Scientist: What kind of surface does this nanobody cover? Its target is a DUF4351 domain-containing protein from Clostridia.

The target sequence: MVEYDGDKRYEAIKYKIENDIPLDNKDIMDLIFLPLMKNKWGEDEAARKVLELAEEIKDEEMQSIVIASVLGLADKYVRKEYIDRLKEVVRMTRIGAALIEEGRIEGRIEGRIRKAQESILDAIKAKFETIPDDLKDKIASINDEKKLDSLLVAVIKSDSLDEVYKKI

The starting nanobody: QVQLQESGGGLVQAGGSLRLSCAASGSSISRYIMGWYRQAPGKLRELVAAIGRGGSTNYADSVKGRFTISRDNAKNTVYLQMNSLKAEDTAVYYCNALRLVALDFESYWGQGTQVTVSS

Co-folded model of the target and the binder:
């Protein structure tokens, strides 16, 4: 059986991890590039193998760089239908799960704020038929969800844009 | 949604230096792992340097000691300082931003900037 460079690097890195030998910069960069090196699995399966091996990396920042970089390259080269399997592998890693949860919490908060801002702008447009650029910018800078909620009510009750400006 | 724009590429003599910039807009890069990749004609795109959210860096062996990746979250910009350039560094250089969000991931690429090193 021909042993490709990717196969050799995978086994060498796996050996280090299993024997508590620290990974060096070359190991990290080879692990990231491995799915695109010559290997017996092909890009799709090699990416999965690397992500599963990355779960065993104890240094959390090193682990996160490997996982993120492999996914970045996979997005360019791996078939779309296989990417969902790779996302499942990442979700099972401790650092991948932590990154996903952190991003999910931030995204949910940001989404609620953006929707609240858009609702205010929609109400202004519907009621006054114009949105001055400076007012749009002022509303976009409000990140307090309770203030945005009260501002929407104020727009609904206001008879003029001047009343809206006073509530900002 | 993050938009990335690389700049600073060009023609340079072997032994020279260039500084690439990657300006981000649309969102802060502070939550993203940032990377510089390069692709020469007929070759696959390869990771040159990566910088984590906490500032840890990793470099391809071919550039270690010559290239430095850095990030300035306040300016929403990532840099690649390239010193002691060689002909084999000739490639299009791409900036990438990646983070994991919920049950998905966000990956954004710039359009690239050409670096050409003449001997």
């Amino acid at each position: 059986m021909v042993e490709y460079d990717g196969d050799k690097r995978y086994e060498a890195i796996k050996y280090k991890i299993e024997n508590d030998i620290p990974l060096d910069n070359k190991d990290i960069m080879d692990l990231i590039f491995l799915p695109l090196m010559k290997n017996k699995w092909g890009e799709d399966e090699a990416a999965r193998k690397v992500l599963e091996l990355a779960e065993e990396i104890k240094d959390e920042e090193m682990q996160s760089i490997v996982i993120a970089s492999v996914l970045g390259l996979a997005d360019k080269y791996v078939r779309k239908e296989y990417i969902d399997r790779l996302k499942e592998v990442v979700r099972m890693t401790r650092i991948g799960a932590a990154l996903i949860e952190e991003g999910r919490i931030e995204g949910r908060i940001e989404g609620r704020i953006r929707k609240a801002q858009e609702s205010i702008l929609d109400a202004i447009k519907a009621k006054f038929e114009t949105i001055p650029d400076d007012l749009k910018d002022k509303i976009a800078s409000i990140n307090d969800e309770k203030k945005l909620d009260s501002l929407l009510v104020a727009v609904i009750k206001s008879d003029s844009l001047d009343e809206v400006y006073k509530k900002i | 949604q993050v938009q990335l724009q690389e700049s600073g590429g060009g023609l340079v003599q072997a032994g020279g230096s260039l500084r690439l910039s990657c300006a981000a807009s649309g969102s802060s890069i502070s939550r993203y792992i940032m990377g510089w990749y390069r692709q020469a004609p007929g070759k696959l795109r390869e990771l040159v340097a990566a910088i984590g959210r906490g500032g840890s860096t990793n470099y391809a062996d071919s550039v270690k000691g010559r290239f430095t990746i850095s990030r300035d979250n306040a300016k929403n910009t990532v840099y690649l300082q390239m010193n002691s350039l060689k002909a084999e560094d000739t490639a299009v250089y791409y900036c990438n931003a990646l983070r994991l969000v919920a049950l998905d991931f966000e990956s954004y690429w710039g359009q690239g900037t050409q670096v050409t090193v003449s001997s």

Colleague: It is a surface built from helices, mixing hydrophobic and charged side chains. All structures and outcomes here are predictions, and none rests on a binding measurement. Residues are numbered sequentially along each chain, not by an antibody scheme.

Scientist: What does A102T do in the binder's CDR3?

Colleague: The mutant ranks about the same, so the start remains the parent sequence. Threonine adds a hydroxyl and some bulk, but neither version has a reliable placement on the target.

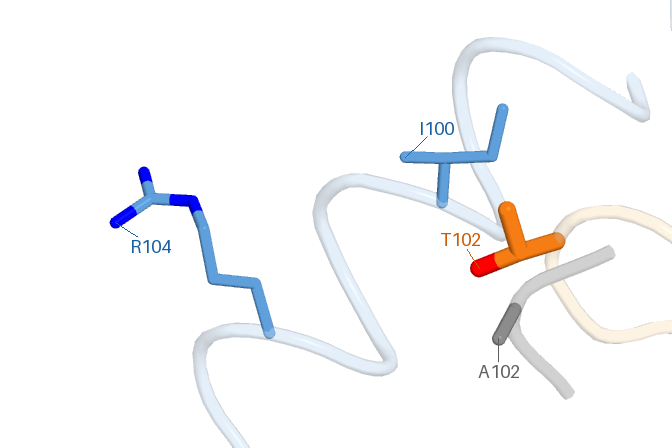
A102T near target I100 and R104, with the old side chain gray, the new one orange and target residues blue. The close-ups each come from a single predicted structure, whose polar contacts are dashed; the discussion ignores those that don't recur across predictions.

Scientist: And R53N in CDR2?

Colleague: It ranks worse and is dropped. A long, positive side chain becomes short and neutral, but with the binding mode still uncertain, I can't point to a lost contact.

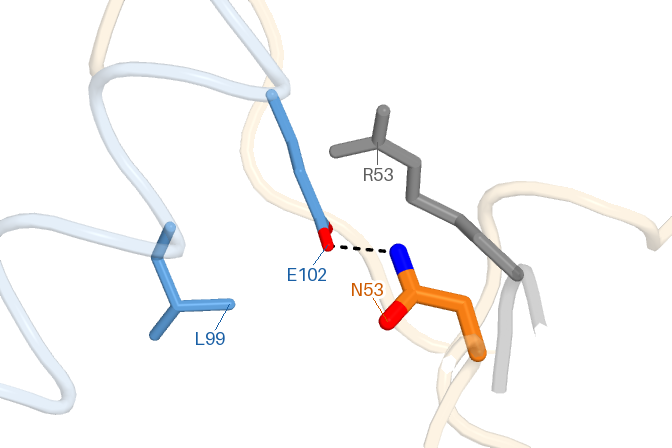
R53N near target L99 and E102.

Scientist: What about G26P in CDR1, with V101S and L103D in CDR3?

Colleague: This mutant ranks far better and becomes the parent sequence. The nanobody now has a defined placement. Its S101 brushes target I100 and G103, and its D103 makes a backbone hydrogen bond to target R91. P26 has no lasting target contact, though proline may stiffen its loop. Polar residues may suit the CDR3 tip better than hydrophobic ones, but the replacements arrive together and none can be credited alone.

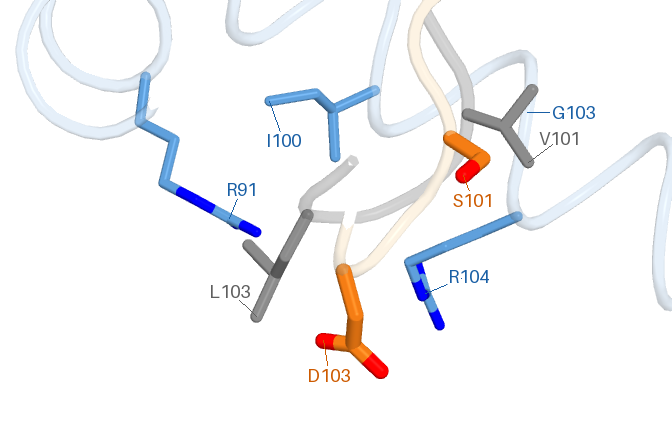
V101S and L103D with target R91, I100, G103 and R104.

Scientist: Next, S56A in CDR2 with L100I in CDR3?

Colleague: The pair ranks far worse. Binder S56 hydrogen-bonds to target E61 through both backbone and side chain, and alanine keeps the backbone bond but lacks the hydroxyl. Binder L100 lies against target V90, G96, L99 and I100, whereas isoleucine reaches only V90 and L99. Either loss could matter.

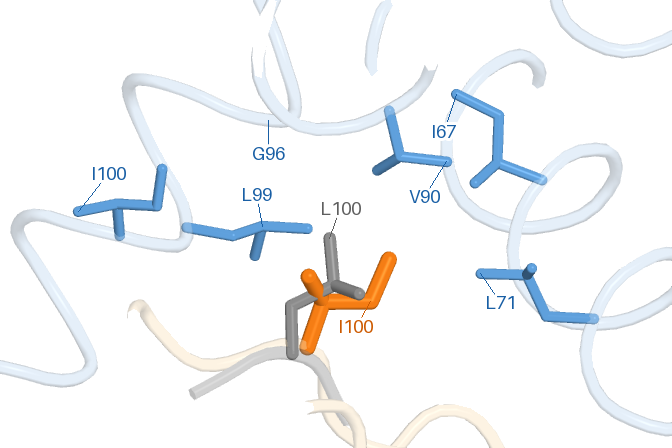
L100I with target V90, G96, L99 and I100.

Scientist: And L100I by itself?

Colleague: It also ranks far worse, and the placement becomes uncertain, so this replacement is enough to do harm. Isoleucine is as hydrophobic as leucine but branches closer to the backbone, which suggests that this patch is sensitive to shape.

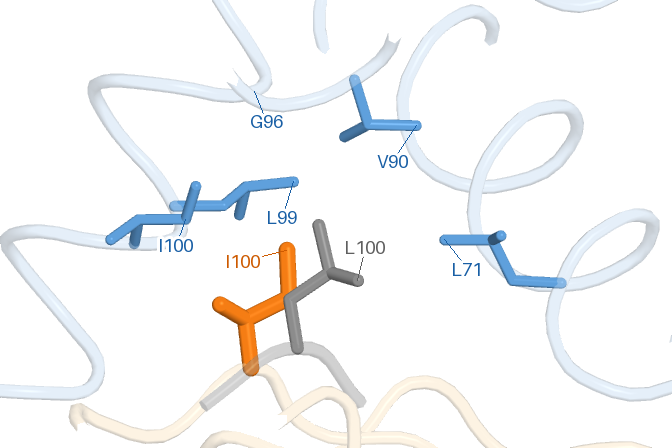
L100I with target L71, V90, L99 and I100.

Scientist: How does Y59K in CDR2 fare with L100F?

Colleague: It ranks better, and both replacements carry forward. Binder K59 keeps the backbone hydrogen bond that tyrosine makes to target N25. Binder F100 gives up target G96, retains V90, L99 and I100, and adds I67 and L71, so the ring plausibly fills the hydrophobic patch more completely. Elsewhere, binder R31 and D104 gain salt bridges to target E110 and R91 respectively, while binder F105 leaves target I83. The ring is an attractive explanation, though its effect isn't isolated.

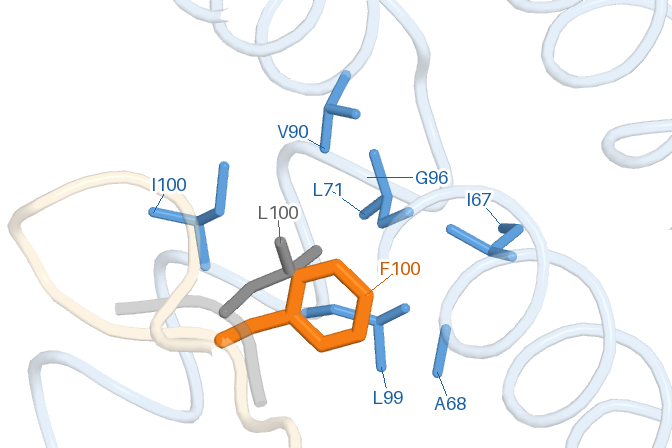
L100F with target I67, L71, V90, L99 and I100.

Scientist: What happens with R53P, S56Y and K59N, all in CDR2?

Colleague: The result ranks far worse, with no dependable placement. In the parent sequence, R53 forms salt bridges with target E102 and E106, R53 and S56 hydrogen-bond to target E61, and the K59 backbone bonds to target N25. Proline removes both a charge and a backbone NH, and tyrosine may crowd the loop, but the blame can't be divided.

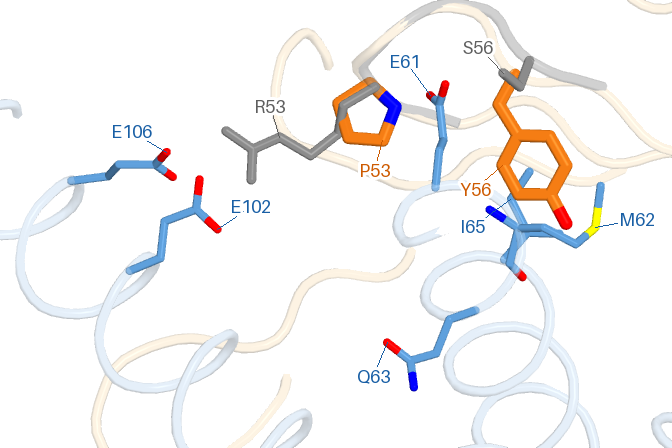
S56Y and R53P laid onto the earlier design's pose, near target E61, E102 and E106.

Scientist: And R31K in CDR1, with S101A and S107D in CDR3?

Colleague: Together they rank far worse and leave the binding mode unresolved. Binder R31 pairs with target E106 and E110, and lysine, despite its charge, may not span both. Alanine strips the hydroxyl from binder S101, which makes only glancing contacts. Binder S107 hydrogen-bonds to target D75, where an aspartate would be expected to meet repulsion.

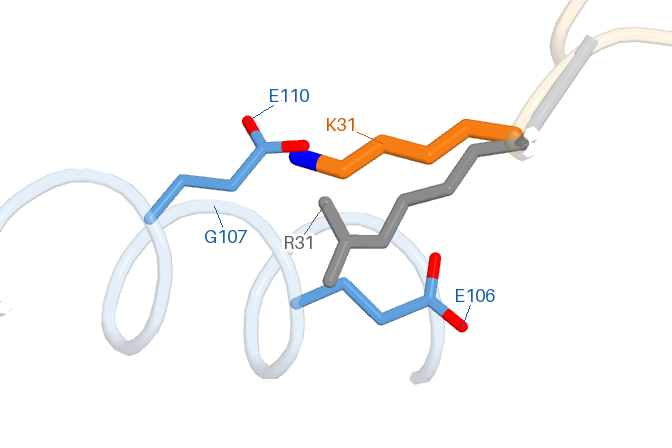
R31K laid onto the earlier design's pose, near target E106, G107 and E110.

Scientist: What about R53G, A102G and S107R?

Colleague: This mutant ranks far worse and can't be placed reliably. The glycines remove the side chains through which binder R53 meets target E102 and E106 and binder A102 meets target R104, and they may loosen both loops. Arginine could in principle pair with target D75, but any such benefit fails to rescue the combination.

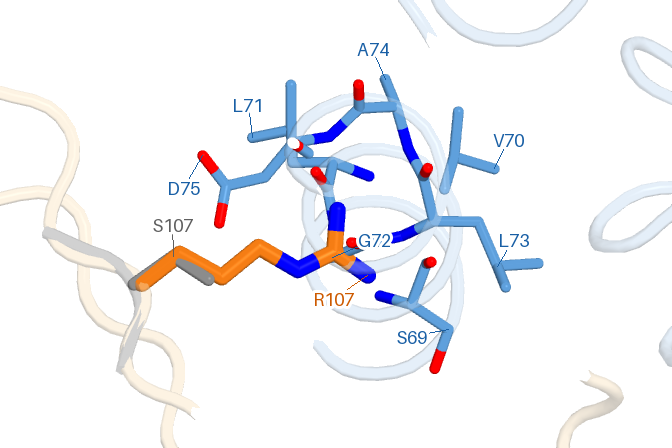
S107R laid onto the earlier design's pose, near target L71, G72 and D75.

Scientist: How does F100H compare?

Colleague: It ranks far worse, and the defined placement disappears. Histidine keeps a ring but is smaller and more polar. Among target I67, L71, V90, L99 and I100, its nitrogens would probably lack hydrogen-bond partners, so a ring alone seems insufficient.

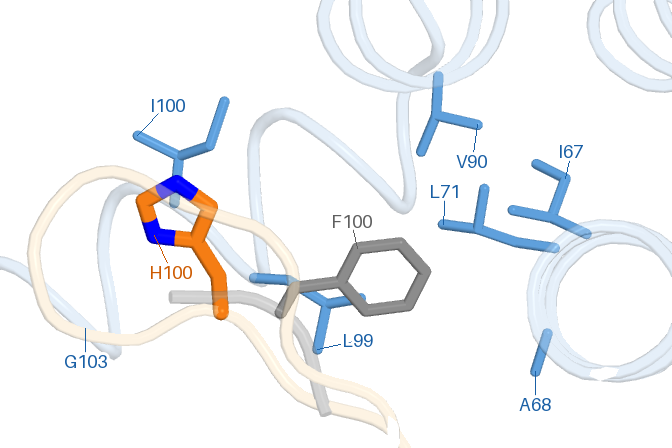
F100H with target I67, L71, V90, L99 and I100.

Scientist: Next, G52N in CDR2 with S107G?

Colleague: Those replacements rank far worse, without a trustworthy binding mode. Binder G52 just grazes target E61 and I65, so there may be little room for a side chain. Glycine at binder position 107 also removes the hydroxyl near target D75. Either could be responsible.

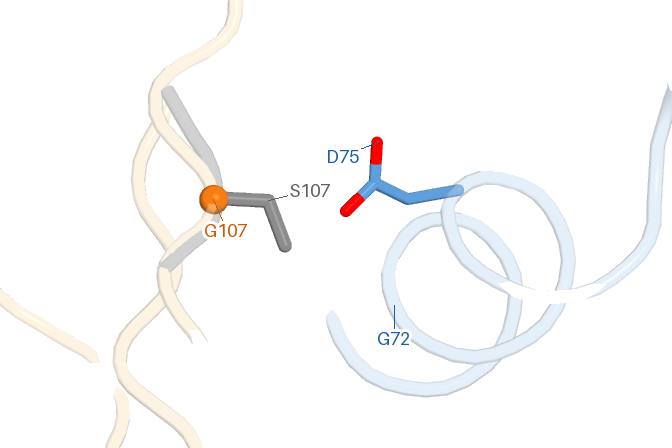
S107G laid onto the earlier design's pose, near target G72 and D75.

Scientist: And R53M and G55L in CDR2, with D104L in CDR3?

Colleague: The mutant ranks far worse, its position on the target unclear. Methionine can't make the salt bridges from binder R53 to target E102 and E106, nor can leucine make the one from binder D104 to target R91. Binder G55 offers its backbone to target E61, and leucine may distort that turn. Charge pairing and loop shape are both plausible causes.

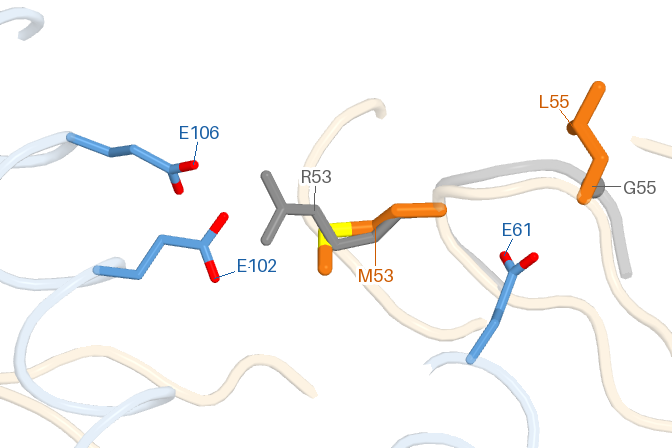
R53M and G55L laid onto the earlier design's pose, near target E61, E102 and E106.

Scientist: What does S107Y do alone?

Colleague: It ranks far worse. Like serine, tyrosine touches and hydrogen-bonds to target D75. Binder F100 loses target L71, but binder F105 gains target V90 and I100, and the binder's D103 backbone bonds to target R91. The bulkier ring may rearrange CDR3, though these contacts don't explain so large a drop.

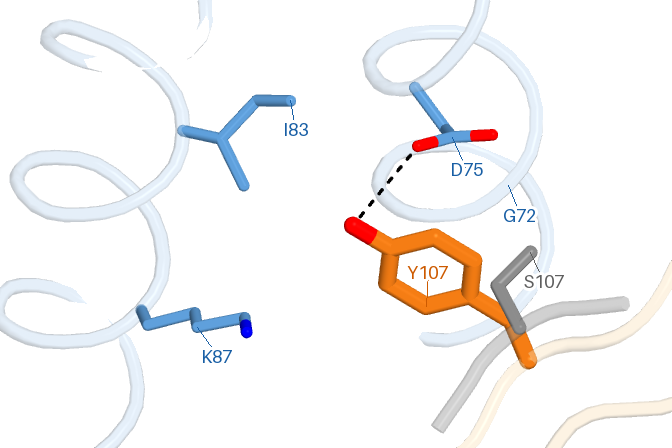
S107Y with target G72, D75, I83 and K87.

Scientist: How about A50S in CDR2, with L98Y and A102G in CDR3?

Colleague: That combination ranks far worse, and the nanobody shifts on the target. Binder L98 rests against target A68 and L71, while tyrosine keeps only L71. Binder position 50 loses its light touch on target I65 and S69, and position 102 leaves target R104. Framework residues L44 and R45 also lose their contacts with target K76 and Y77. Tyrosine may be too large here, but it isn't tested alone.

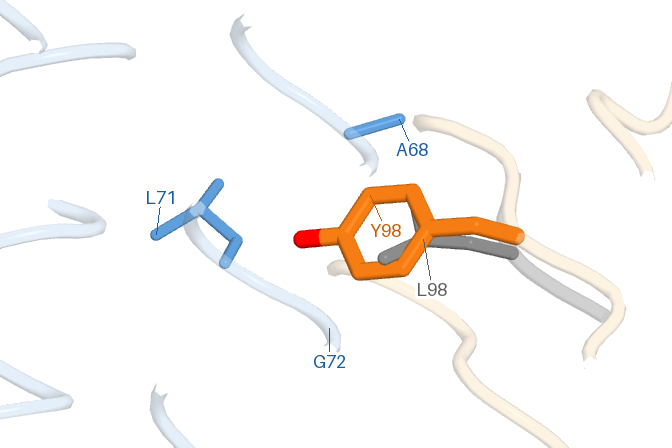
L98Y with target A68, L71 and G72.

Scientist: And N58D in CDR2, with L98Y and F100I?

Colleague: This one ranks far worse too, with no settled placement. Binder N58 lies against target I28 and M62, a hydrophobic setting that probably disfavors a charge. The other replacements reshape the CDR3 side chains around target L71, and both also appear in earlier mutants that rank far worse.

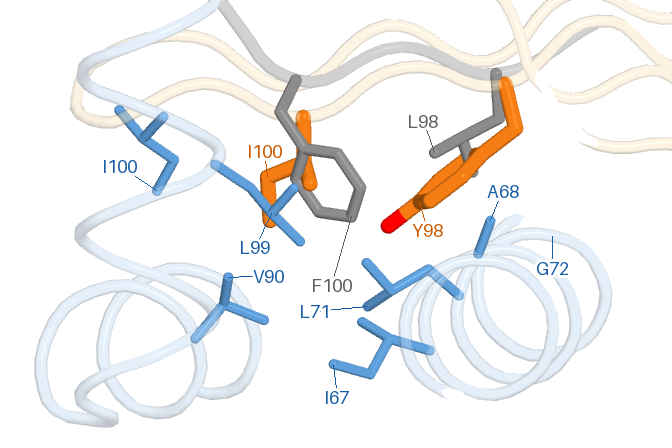
F100I and L98Y laid onto the earlier design's pose, near target I67, A68, L71 and V90.

Scientist: What about N58L?

Colleague: It ranks better and becomes the parent sequence. Leucine keeps the contacts with target I28 and M62 and adds M29 and I65. Swapping a polar amide for a hydrocarbon of similar size probably suits this oily patch, and here the gain belongs to a single replacement. Further away, binder D103 gains a backbone hydrogen bond to target K87, and binder D104 settles against target R91.

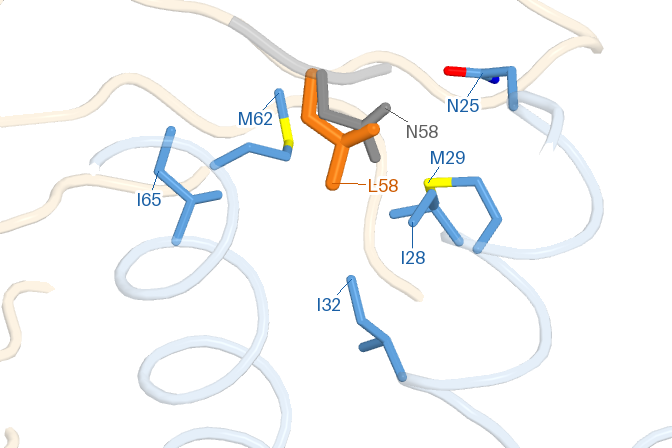
N58L with target I28, M29, M62 and I65.

Scientist: Then L58K, with F105M in CDR3?

Colleague: The mutant ranks worse, so the parent sequence stands. Lysine hydrogen-bonds to target N25 and still meets I28 and M62, but lets go of M29 and I65. At binder position 105, methionine retains target L71 and K87 but loses V90. Binder D104 gains a salt bridge to target K87, while the D103 backbone bond to it disappears. The new polar contacts apparently don't make up for what is lost.

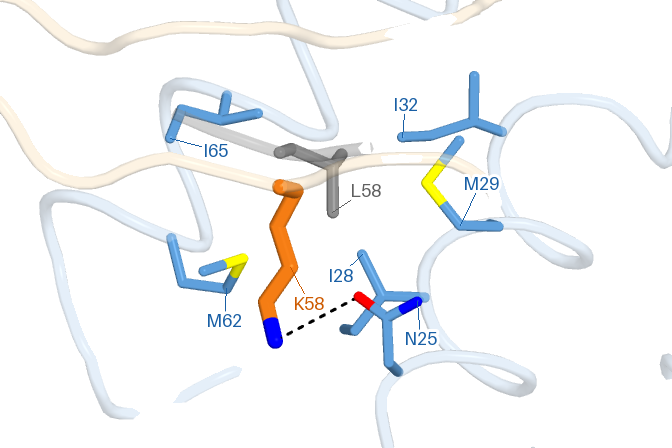
L58K with target N25, I28, M29, M62 and I65.

Scientist: And G52M with F100L?

Colleague: It ranks far worse, and the placement is again uncertain. Methionine adds bulk where binder G52 lies close to target E61 and I65. Leucine removes the ring that reaches target I67 and L71. Since an earlier parent sequence holds a defined placement with L100, I suspect crowding at position 52, though the effects aren't separated.

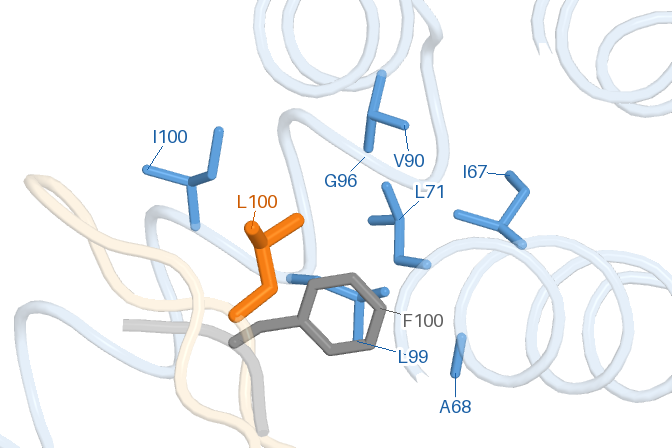
F100L with target I67, L71, L99 and I100.

Scientist: Which design is best overall?

Colleague: The one carrying G26P, N58L, Y59K, L100F, V101S and L103D. It ranks far better than the start, and its interface is predicted with confidence.

Its sequence: QVQLQESGGGLVQAGGSLRLSCAASPSSISRYIMGWYRQAPGKLRELVAAIGRGGSTLKADSVKGRFTISRDNAKNTVYLQMNSLKAEDTAVYYCNALRFSADDFESYWGQGTQVTVSS

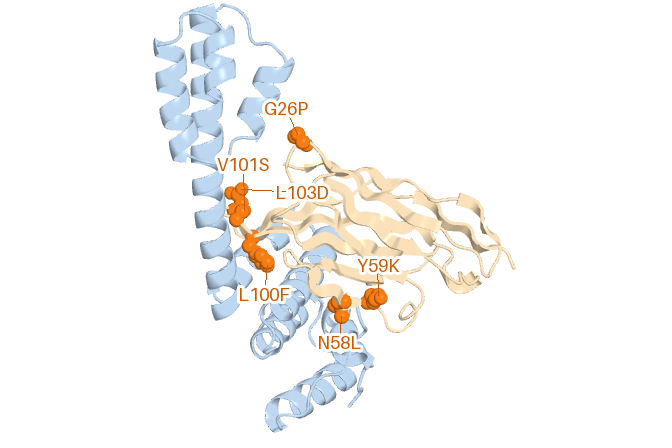
The final complex, with the target pale blue, the binder pale orange and side chains that differ from the start as orange spheres.

Scientist: So what does this target want from a binder?

Colleague: The predictions favor well-fitted hydrophobic side chains on two patches. Binder F100 covers target I67, L71, L99 and I100, flanked by binder L98 and F105, while binder L58 covers target I28, M29, M62 and I65. The framework extends the interface, with L44, R45 and W109 around target K76 and Y77.

Around those patches, the favored design has complementary polar groups, although most are only changed in combination. Binder R31 and R53 face target E102, E106 and E110, and binder D104 pairs with target R91. The CDR2 backbone from R53 to S56 holds target E61, and the small hydroxyl of binder S107 meets target D75. The polar S101 and D103 in CDR3, along with P26, accompany the first defined placement.

The clearest things to avoid in the binder are isoleucine or histidine at 100, tyrosine at 107 and asparagine at 53. More tentatively, the predictions argue against charge at 58, tyrosine at 98, side chains at glycines 52 and 55, and removing the charges that form salt bridges.